# Swaps in an antibody Fv against Ribonuclease P/MRP protein subunit POP5

The target, POP5 from Oomycota: MVRLKTRYLVVEATGSRKLAVKKEDILALIRESITKSYGDFGSGLSQYAFQVLYYNMKTRLAVIRCAREMCKMVETSLVFVTYVHNQDVSLRVARVCGKSSSVAYTQALL

The starting Fv, with each chain numbered sequentially: VH: EVQLQESGPGLAKPSQTLSLTCSVTGSSITSDNWNWIRKFPGNKLEYMGYITSKGITFYNPSLKSQISITRDTSKNHYYLQLNSVTTEDTATYYCARVGKDGYPYDVWGTGTTVTVSS VL: DIVLTQSPASLPVSLGQRATISCRASKSLYLFSINDLHWYQQKPGQPPKPLIYLASNLVSGVPARFSGSGSGTDFTLNIHPVEEEDAATYYCQHFLFNPYTFGGGTKLEIK

Folding the sequences together gives this model.
């Protein structure tokens, strides 16, 4: 494919170290945030809008794949994640990549 | 021993602003998160909001247009202000501290009852 | 909003027997390997008192006859054996997401 329609978001999870953040938790947080922001429409889309590919617990870096058209919705939803279990949790986009080879190199360093 | 005590007017009229004080002894209000919770006549409990050790506030979305929580660190007090009250705001109002890890509500005040009626 | 549904609303029980109180959440309270469900006891004229945190952990100073169990959406508070001083209203509550909510309460009565 000459023209990419996929984006890869490198996302940093920060906040309370009392919570052991896992890949499944990041997925659930983003889906919850999309649902709160976009209602029933967002709830349906959250199933297909993105995929959490990798998460490193030591560096707290995740890689999220999404369609180019969905990238802004996912980025916006990450900003609204602020509290879970009465603890600070923040998700911040550190990098946006158009190629999976850039993501693979980042993952290897983790 | 940490103790919390609410004080307020007891009676308010519709459309007025309700102002309550929580007096804290045995701990500094700059060390924990401090909540307001109310209990309606039907025994239903409602979380209202809180102020953090750093003075940042969070509110129940259902109250966001009416509620304000502030503090006075020199008096070791924190406050609830609820604007434009109606008879549906009749309740016993509690202040409460959250445990060190964020749960549970480990210390409560004795409660102050506010009746809103014309 | 996460709705917590308690049953029964009223629970008469004989001294020395077991009381079982249910709390069902409209959404799973399990995230980050934690079940975010807490139990409180409230006697007339007193504020609520914490009993159980994170589904099953007994608060310091609470008698061992109190226990909590469950995960996800279904949780239980057990009192065995029931004693006279256990007559109170019991509430479940969560801190998973804002707004934090309480169950509707279960009134335990000694018959």
């Amino acid at each position: 494919m000459v023209r990419l329609k996929t984006r890869y978001l490198v996302v940093e999870a920060t906040g309370s170290r009392k919570l052991a953040v896992k890949k499944e938790d990041i997925l659930a947080l983003i889906r919850e945030s999309i649902t709160k922001s976009y209602g029933d429409f967002g709830s349906g889309l959250s199933q297909y809008a993105f995929q959490v590919l990798y998460y490193n617990m030591k560096t707290r870096l995740a890689v999220i794949r999404c369609a180019r058209e969905m990238c802004k919705m996912v980025e916006t939803s990450l900003v609204f994640v602020t509290y879970v279990h009465n603890q600070d949790v923040s998700l911040r986009v550190a990098r946006v990549c158009g190629k999976s080879s850039s993501v693979a190199y980042t993952q290897a360093l983790l | 021993e940490v103790q919390l005590q609410e004080s307020g007017p007891g009676l308010a009229k519709p459309s007025q602003t309700l102002s309550l004080t929580c007096s804290v002894t045995g701990s500094s209000i700059t060390s924990d998160n401090w909540n307001w919770i109310r209990k309606f006549p039907g025994n239903k409990l409602e979380y209202m909001g809180y102020i953090t050790s750093k003075g940042i506030t969070f509110y129940n979305p259902s109250l966001k247009s009416q509620i304000s929580i502030t503090r006075d660190t020199s008096k070791n007090h924190y406050y609830l202000q609820l604007n434009s009250v109606t008879t549906e705001d009749t309740a016993t109002y509690y202040c409460a501290r959250v445990g060190k890890d964020g749960y549970p509500y480990d210390v409560w005040g004795t409660g102050t009852t506010v009746t809103v009626s014309s | 909003d996460i709705v917590l549904t308690q049953s029964p609303a009223s629970l008469p029980v004989s001294l020395g027997q077991r009381a079982t109180i249910s709390c069902r959440a409209s959404k799973s309270l399990y995230l980050f390997s934690i079940n975010d469900l807490h139990w409180y006891q409230q006697k007339p004229g007193q504020p609520p008192k914490p009993l159980i945190y994170l589904a099953s952990n007994l608060v310091s100073g609470v008698p061992a006859r109190f226990s909590g169990s469950g995960s996800g959406t279904d949780f239980t508070l057990n009192i065995h054996p029931v004693e006279e001083e256990d007559a109170a209203t019991y509430y479940c509550q969560h801190f998973l997401f804002n707004p934090y909510t309480f169950g509707g309460g279960t009134k335990l009565e000694i018959k």

Every structure and binding outcome here was predicted by computation rather than measured.

## VL F97->R

Predicted binding was greatly reduced by F97->R in CDR-L3. The phenylalanine had rested against target L29, E32 and V84, and the mutant could not be placed reliably. Although arginine might pair with E32, it was probably a poor replacement on this largely hydrophobic patch.

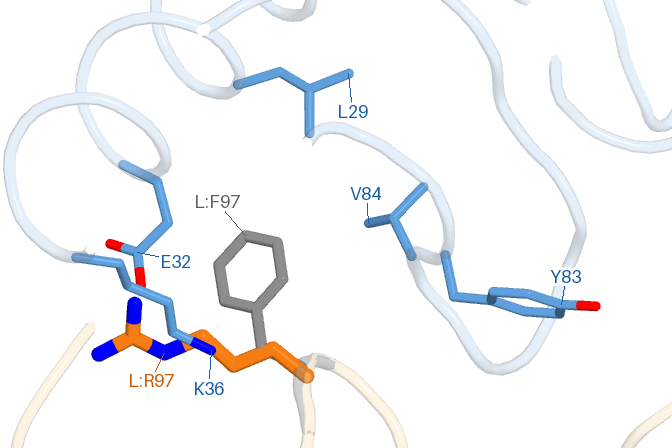
VL F97->R overlaid on the parent's pose near target L29, E32 and V84, with the old side chain gray, the new one orange and the target blue. These views use one predicted model apiece and draw its polar contacts as dashes; a bond that most other predictions lack is treated as absent in the text.

## VL L96->F

The modelled interaction got weaker with L96->F in CDR-L3. Leucine had touched target H85 while their backbones shared a hydrogen bond. No dependable binding mode emerged with phenylalanine, whose rigid ring may have disturbed that close pairing.

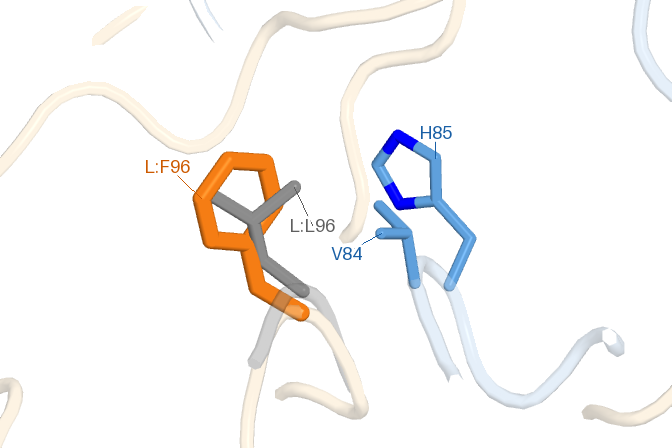
VL L96->F beside target V84 and H85.

## VL L31->F

In CDR-L1, L31->F was predicted to be very damaging. Leucine had lain against target D25 and hydrogen-bonded through its backbone to target H85. The mutant's placement was uncertain, so crowding by the larger ring was only a possible cause.

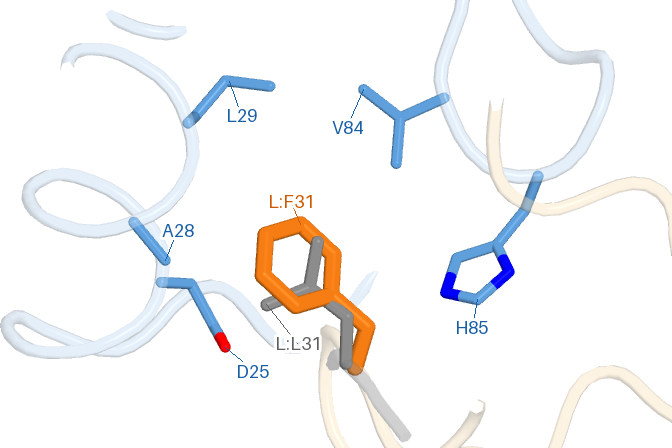
VL L31->F among target D25, A28, L29, V84 and H85.

## VL L31->V

The L31->V mutant was predicted to bind much more weakly, and it gave no trustworthy complex. Valine is shorter and branches next to the backbone, so it may have failed to reproduce leucine's fit against target D25. Hydrophobicity alone seemed insufficient here.

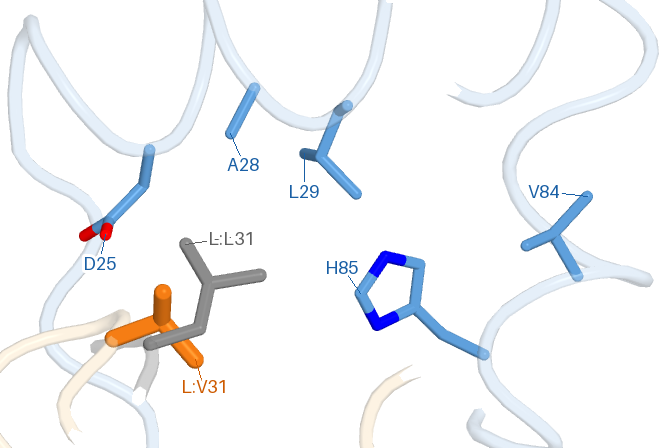
VL L31->V near target D25, L29 and H85.

## VH D101->S

Swapping D101->S in CDR-H3 sharply reduced predicted binding. Aspartate had formed a salt bridge with target K18 and a backbone hydrogen bond to target Q87. Losing the negative charge was a plausible cause, though the mutant's contacts could not be established.

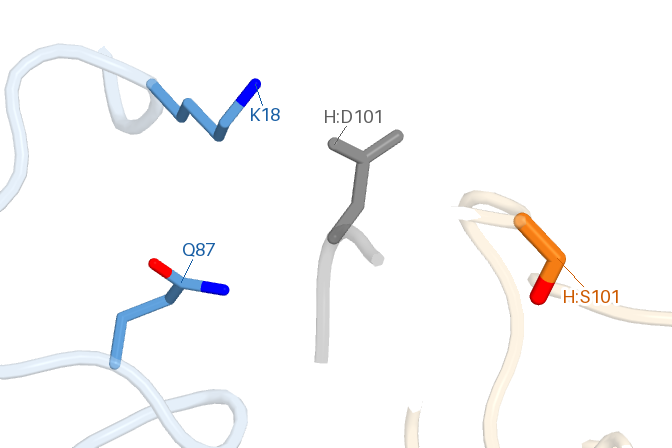
VH D101->S overlaid on the parent's pose beside target K18 and Q87.

## VL N98->P

Predicted binding was improved by N98->P in CDR-L3, and this mutant replaced the starting Fv as the parent. Proline kept the backbone hydrogen bond to target K36 and added packing against target Y83. Elsewhere, VH Y50 lost its hydrogen bond to target N86, and VL L96 stopped packing against target H85. The new ring contact, perhaps helped by a stiffer loop, apparently outweighed those losses.

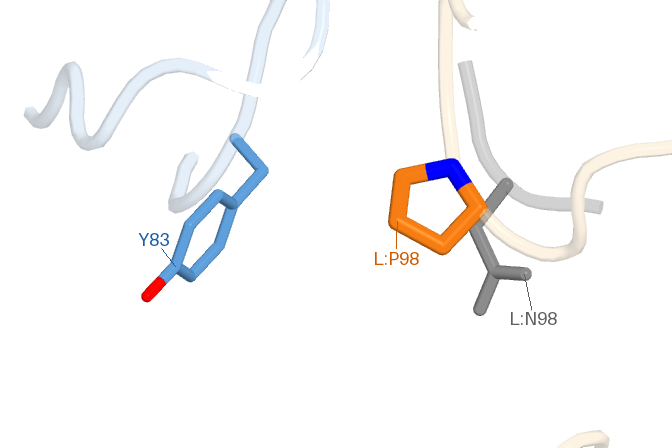
VL N98->P next to target Y83.

## VL F95->L

With F95->L in CDR-L3, the modelled interaction was weaker than the new parent's. Phenylalanine had packed against target N86 and paired its backbone with those of target H85 and N86. Leucine retained only the bond to N86. VL P98 also lost its bond to target K36, although VL L96 regained its packing on H85. The aromatic ring probably helped hold the loop in register.

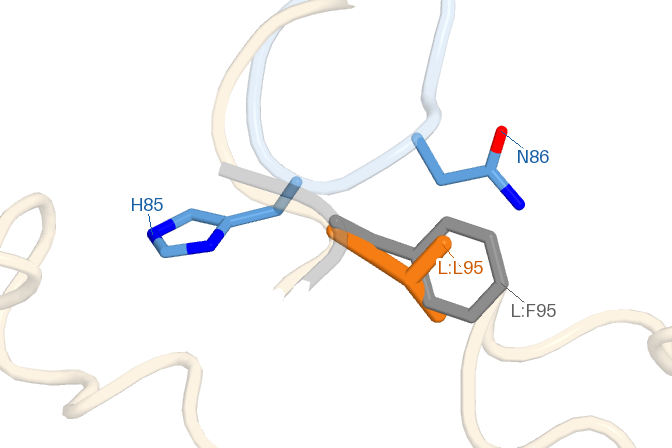
VL F95->L with target H85 and N86.

## VH D101->L

The CDR-H3 swap D101->L was predicted to be severely damaging. In this parent, aspartate's steady contact was its backbone hydrogen bond to target Q87, whereas leucine merely grazed target K18 and Q87. Together with the serine result, this suggested a preference for an acidic group near the lysine, even without a persistent salt bridge.

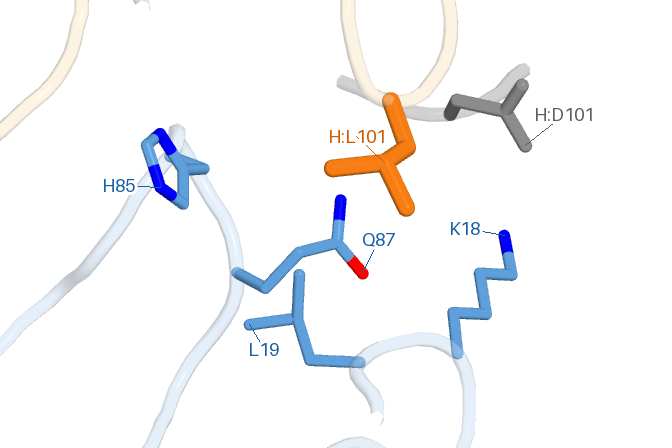
VH D101->L near target K18, L19, H85 and Q87.

## VL I34->P

I34->P in CDR-L1 left predicted binding much reduced. Isoleucine had leaned on target H85, and no convincing arrangement was found for the mutant. Proline restricts the backbone and removes its amide hydrogen, so it may have distorted the loop as well as giving up that packing.

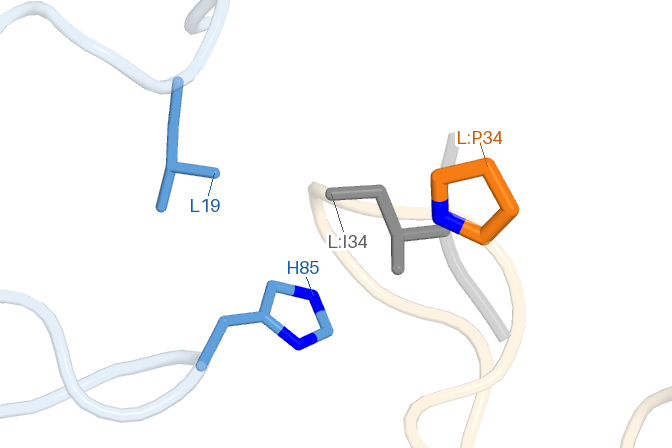
VL I34->P overlaid on the parent's pose by target L19 and H85.

## VL F32->W

The modelled interaction became far weaker with F32->W in CDR-L1. Phenylalanine had nestled among target L19, V21, D25, L29, V84 and H85, with a backbone hydrogen bond to D25. The mutant had no reliable pose, possibly because tryptophan was too bulky for so enclosed a site.

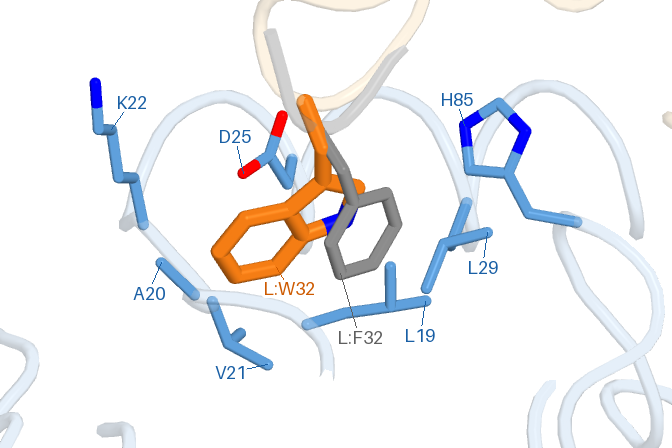
VL F32->W overlaid on the parent's pose among target L19, V21, D25, L29 and H85.

## VL D36->G

A large reduction in predicted binding followed D36->G in CDR-L1. Aspartate had both hydrogen-bonded to and packed against target H85. The mutant's orientation was unresolved, but glycine presumably left the histidine without a polar partner and may have loosened the loop.

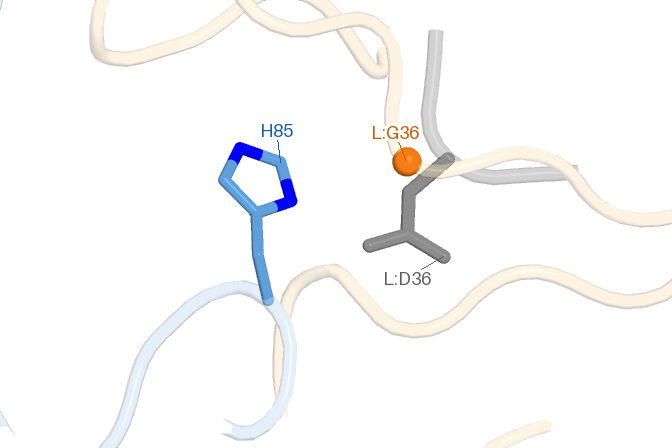
VL D36->G beside target H85.

## VL L96->G

The CDR-L3 mutant L96->G was predicted to bind far more weakly and could not be positioned with confidence. In this parent, leucine's steady contact was a backbone-to-backbone hydrogen bond with target H85, which glycine could in principle make too. Since phenylalanine had also fared poorly, leucine's size and shape probably supported the required loop conformation.

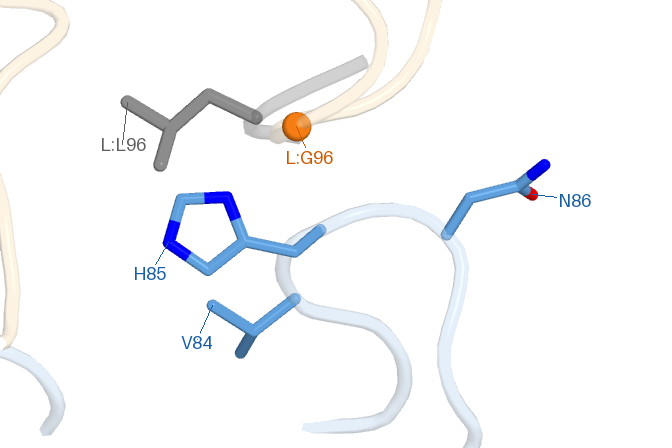
VL L96->G overlaid on the parent's pose along target V84, H85 and N86.

## VL F95->M

F95->M in CDR-L3 was predicted to be highly damaging. With no credible model of the complex, it was unclear whether the packing on target N86 or the backbone bonds to target H85 and N86 survived. As with leucine, an aliphatic chain seemed unable to stand in for the flat ring.

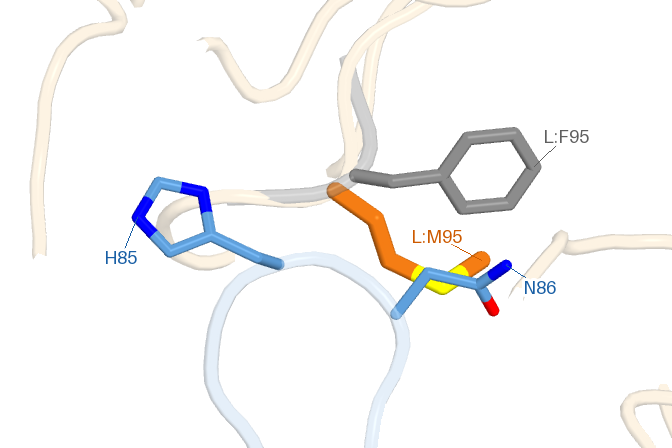
VL F95->M next to target H85 and N86.

## VL F32->L

The CDR-L1 mutant F32->L was predicted to bind more tightly and became the parent, with VL P98 retained. Leucine kept the packing against target L19, V21, D25 and H85 and the backbone bond to D25, while giving up target L29 and V84 in this model. The contacts alone did not explain the gain. Given the tryptophan result, a smaller hydrophobic side chain may have fitted with less strain.

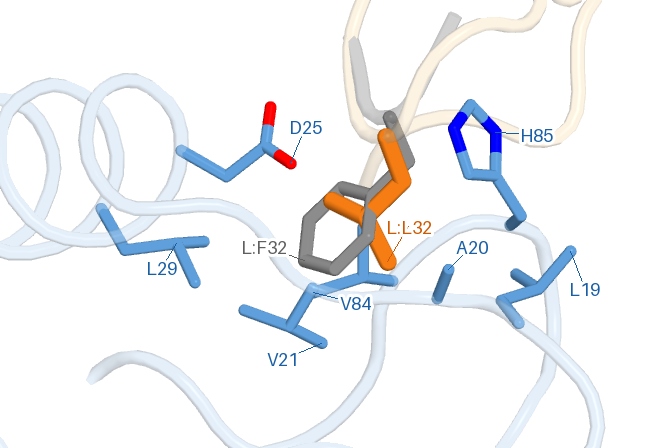
VL F32->L among target L19, V21, D25, L29, V84 and H85.

## VL S33->N

Predicted binding was reduced by S33->N in CDR-L1. Both serine and asparagine hydrogen-bonded to target K22, and VL L32 even gained contact with target A20. Nothing in these contacts accounted for the decline.

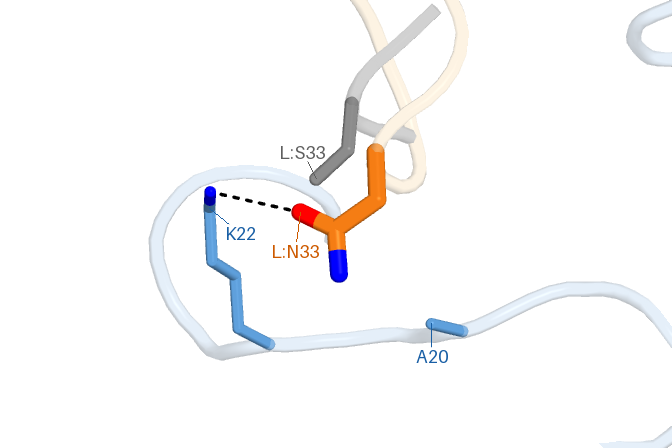
VL S33->N near target A20 and K22.

## VH T52->N

The modelled interaction got stronger with T52->N in CDR-H2, which joined VL L32 and P98 in the parent. Threonine had made no steady target contact, and asparagine only brushed target Y83. Nearby, VH Y50 gained packing on Y83, and VH K54 formed a salt bridge with target D88. Meanwhile VH F58 lost its contact with Y83, and VL F95 lost its backbone bond to target N86. The benefit was probably indirect, arising from how CDR-H2 presented its other side chains.

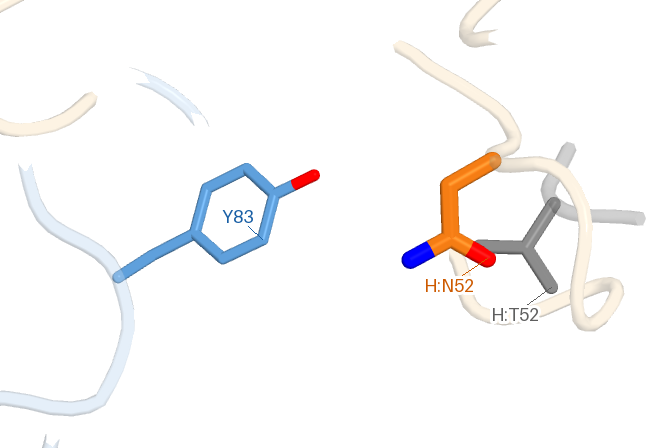
VH T52->N beside target Y83.

## VL L31->F alongside VL L32

Repeated on this parent, L31->F greatly reduced predicted binding. The ring kept the backbone bond to target H85 but exchanged leucine's contact with target D25 for target A28, L29 and V84. Neighboring VL L32 lost its packing on target V21 and its backbone bond to D25, and the VH K54 salt bridge to target D88 disappeared. Backbone bonds gained from VH K100 to target K18 and from VL F95 to target N86 did not compensate. The ring appeared to find room at its neighbor's expense.

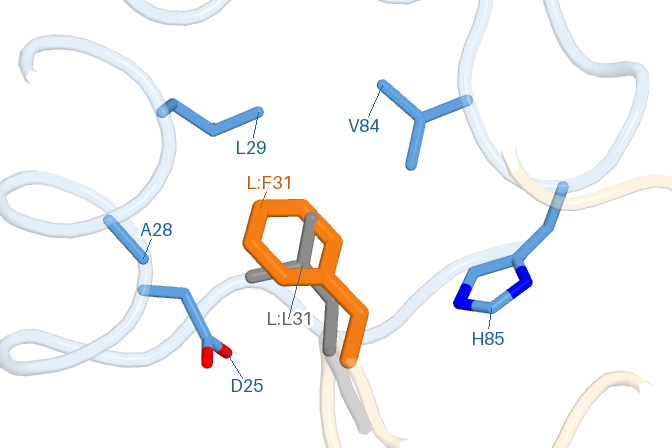
VL L31->F in the VL L32 background, near target D25, A28, L29, V84 and H85.

## The best design and what POP5 wants from a binder

The best design carried VH T52->N / VL F32->L / VL N98->P and was predicted to bind much more tightly than the starting Fv, with a confidently modelled interface.

Its sequence: VH: EVQLQESGPGLAKPSQTLSLTCSVTGSSITSDNWNWIRKFPGNKLEYMGYINSKGITFYNPSLKSQISITRDTSKNHYYLQLNSVTTEDTATYYCARVGKDGYPYDVWGTGTTVTVSS VL: DIVLTQSPASLPVSLGQRATISCRASKSLYLLSINDLHWYQQKPGQPPKPLIYLASNLVSGVPARFSGSGSGTDFTLNIHPVEEEDAATYYCQHFLFPPYTFGGGTKLEIK

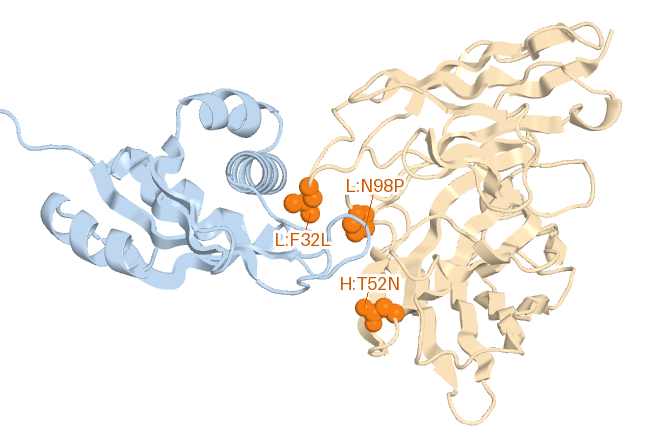
The whole final complex, with the target pale blue, the Fv pale orange and the swapped side chains as orange spheres.

The predictions favored a binder built around target H85 and N86. VL L31, F95 and L96 held H85 through backbone hydrogen bonds, while VL I34 supplied packing and VL D36 a polar partner. VL F95, VL Y100 and VH G102 engaged N86.

Around that center, they favored closely fitted hydrophobic side chains: leucine at VL 31, 32 and 96, phenylalanine at VL 95 and 97, and proline at VL 98 against target Y83. At the polar edges they preferred aspartate at VH 101, serine at VL 33 and asparagine at VH 52, with VL K27 and VH K54 pairing with target E32 and D88, respectively.

The predictions argued against extra bulk at VL 31, 32 or 96, valine at VL 31, aliphatic replacements at VL 95, arginine at VL 97 and loss of the acid at VH 101. They also disfavored glycine at VL 36 or 96 and proline at VL 34, all in the loops cradling target H85.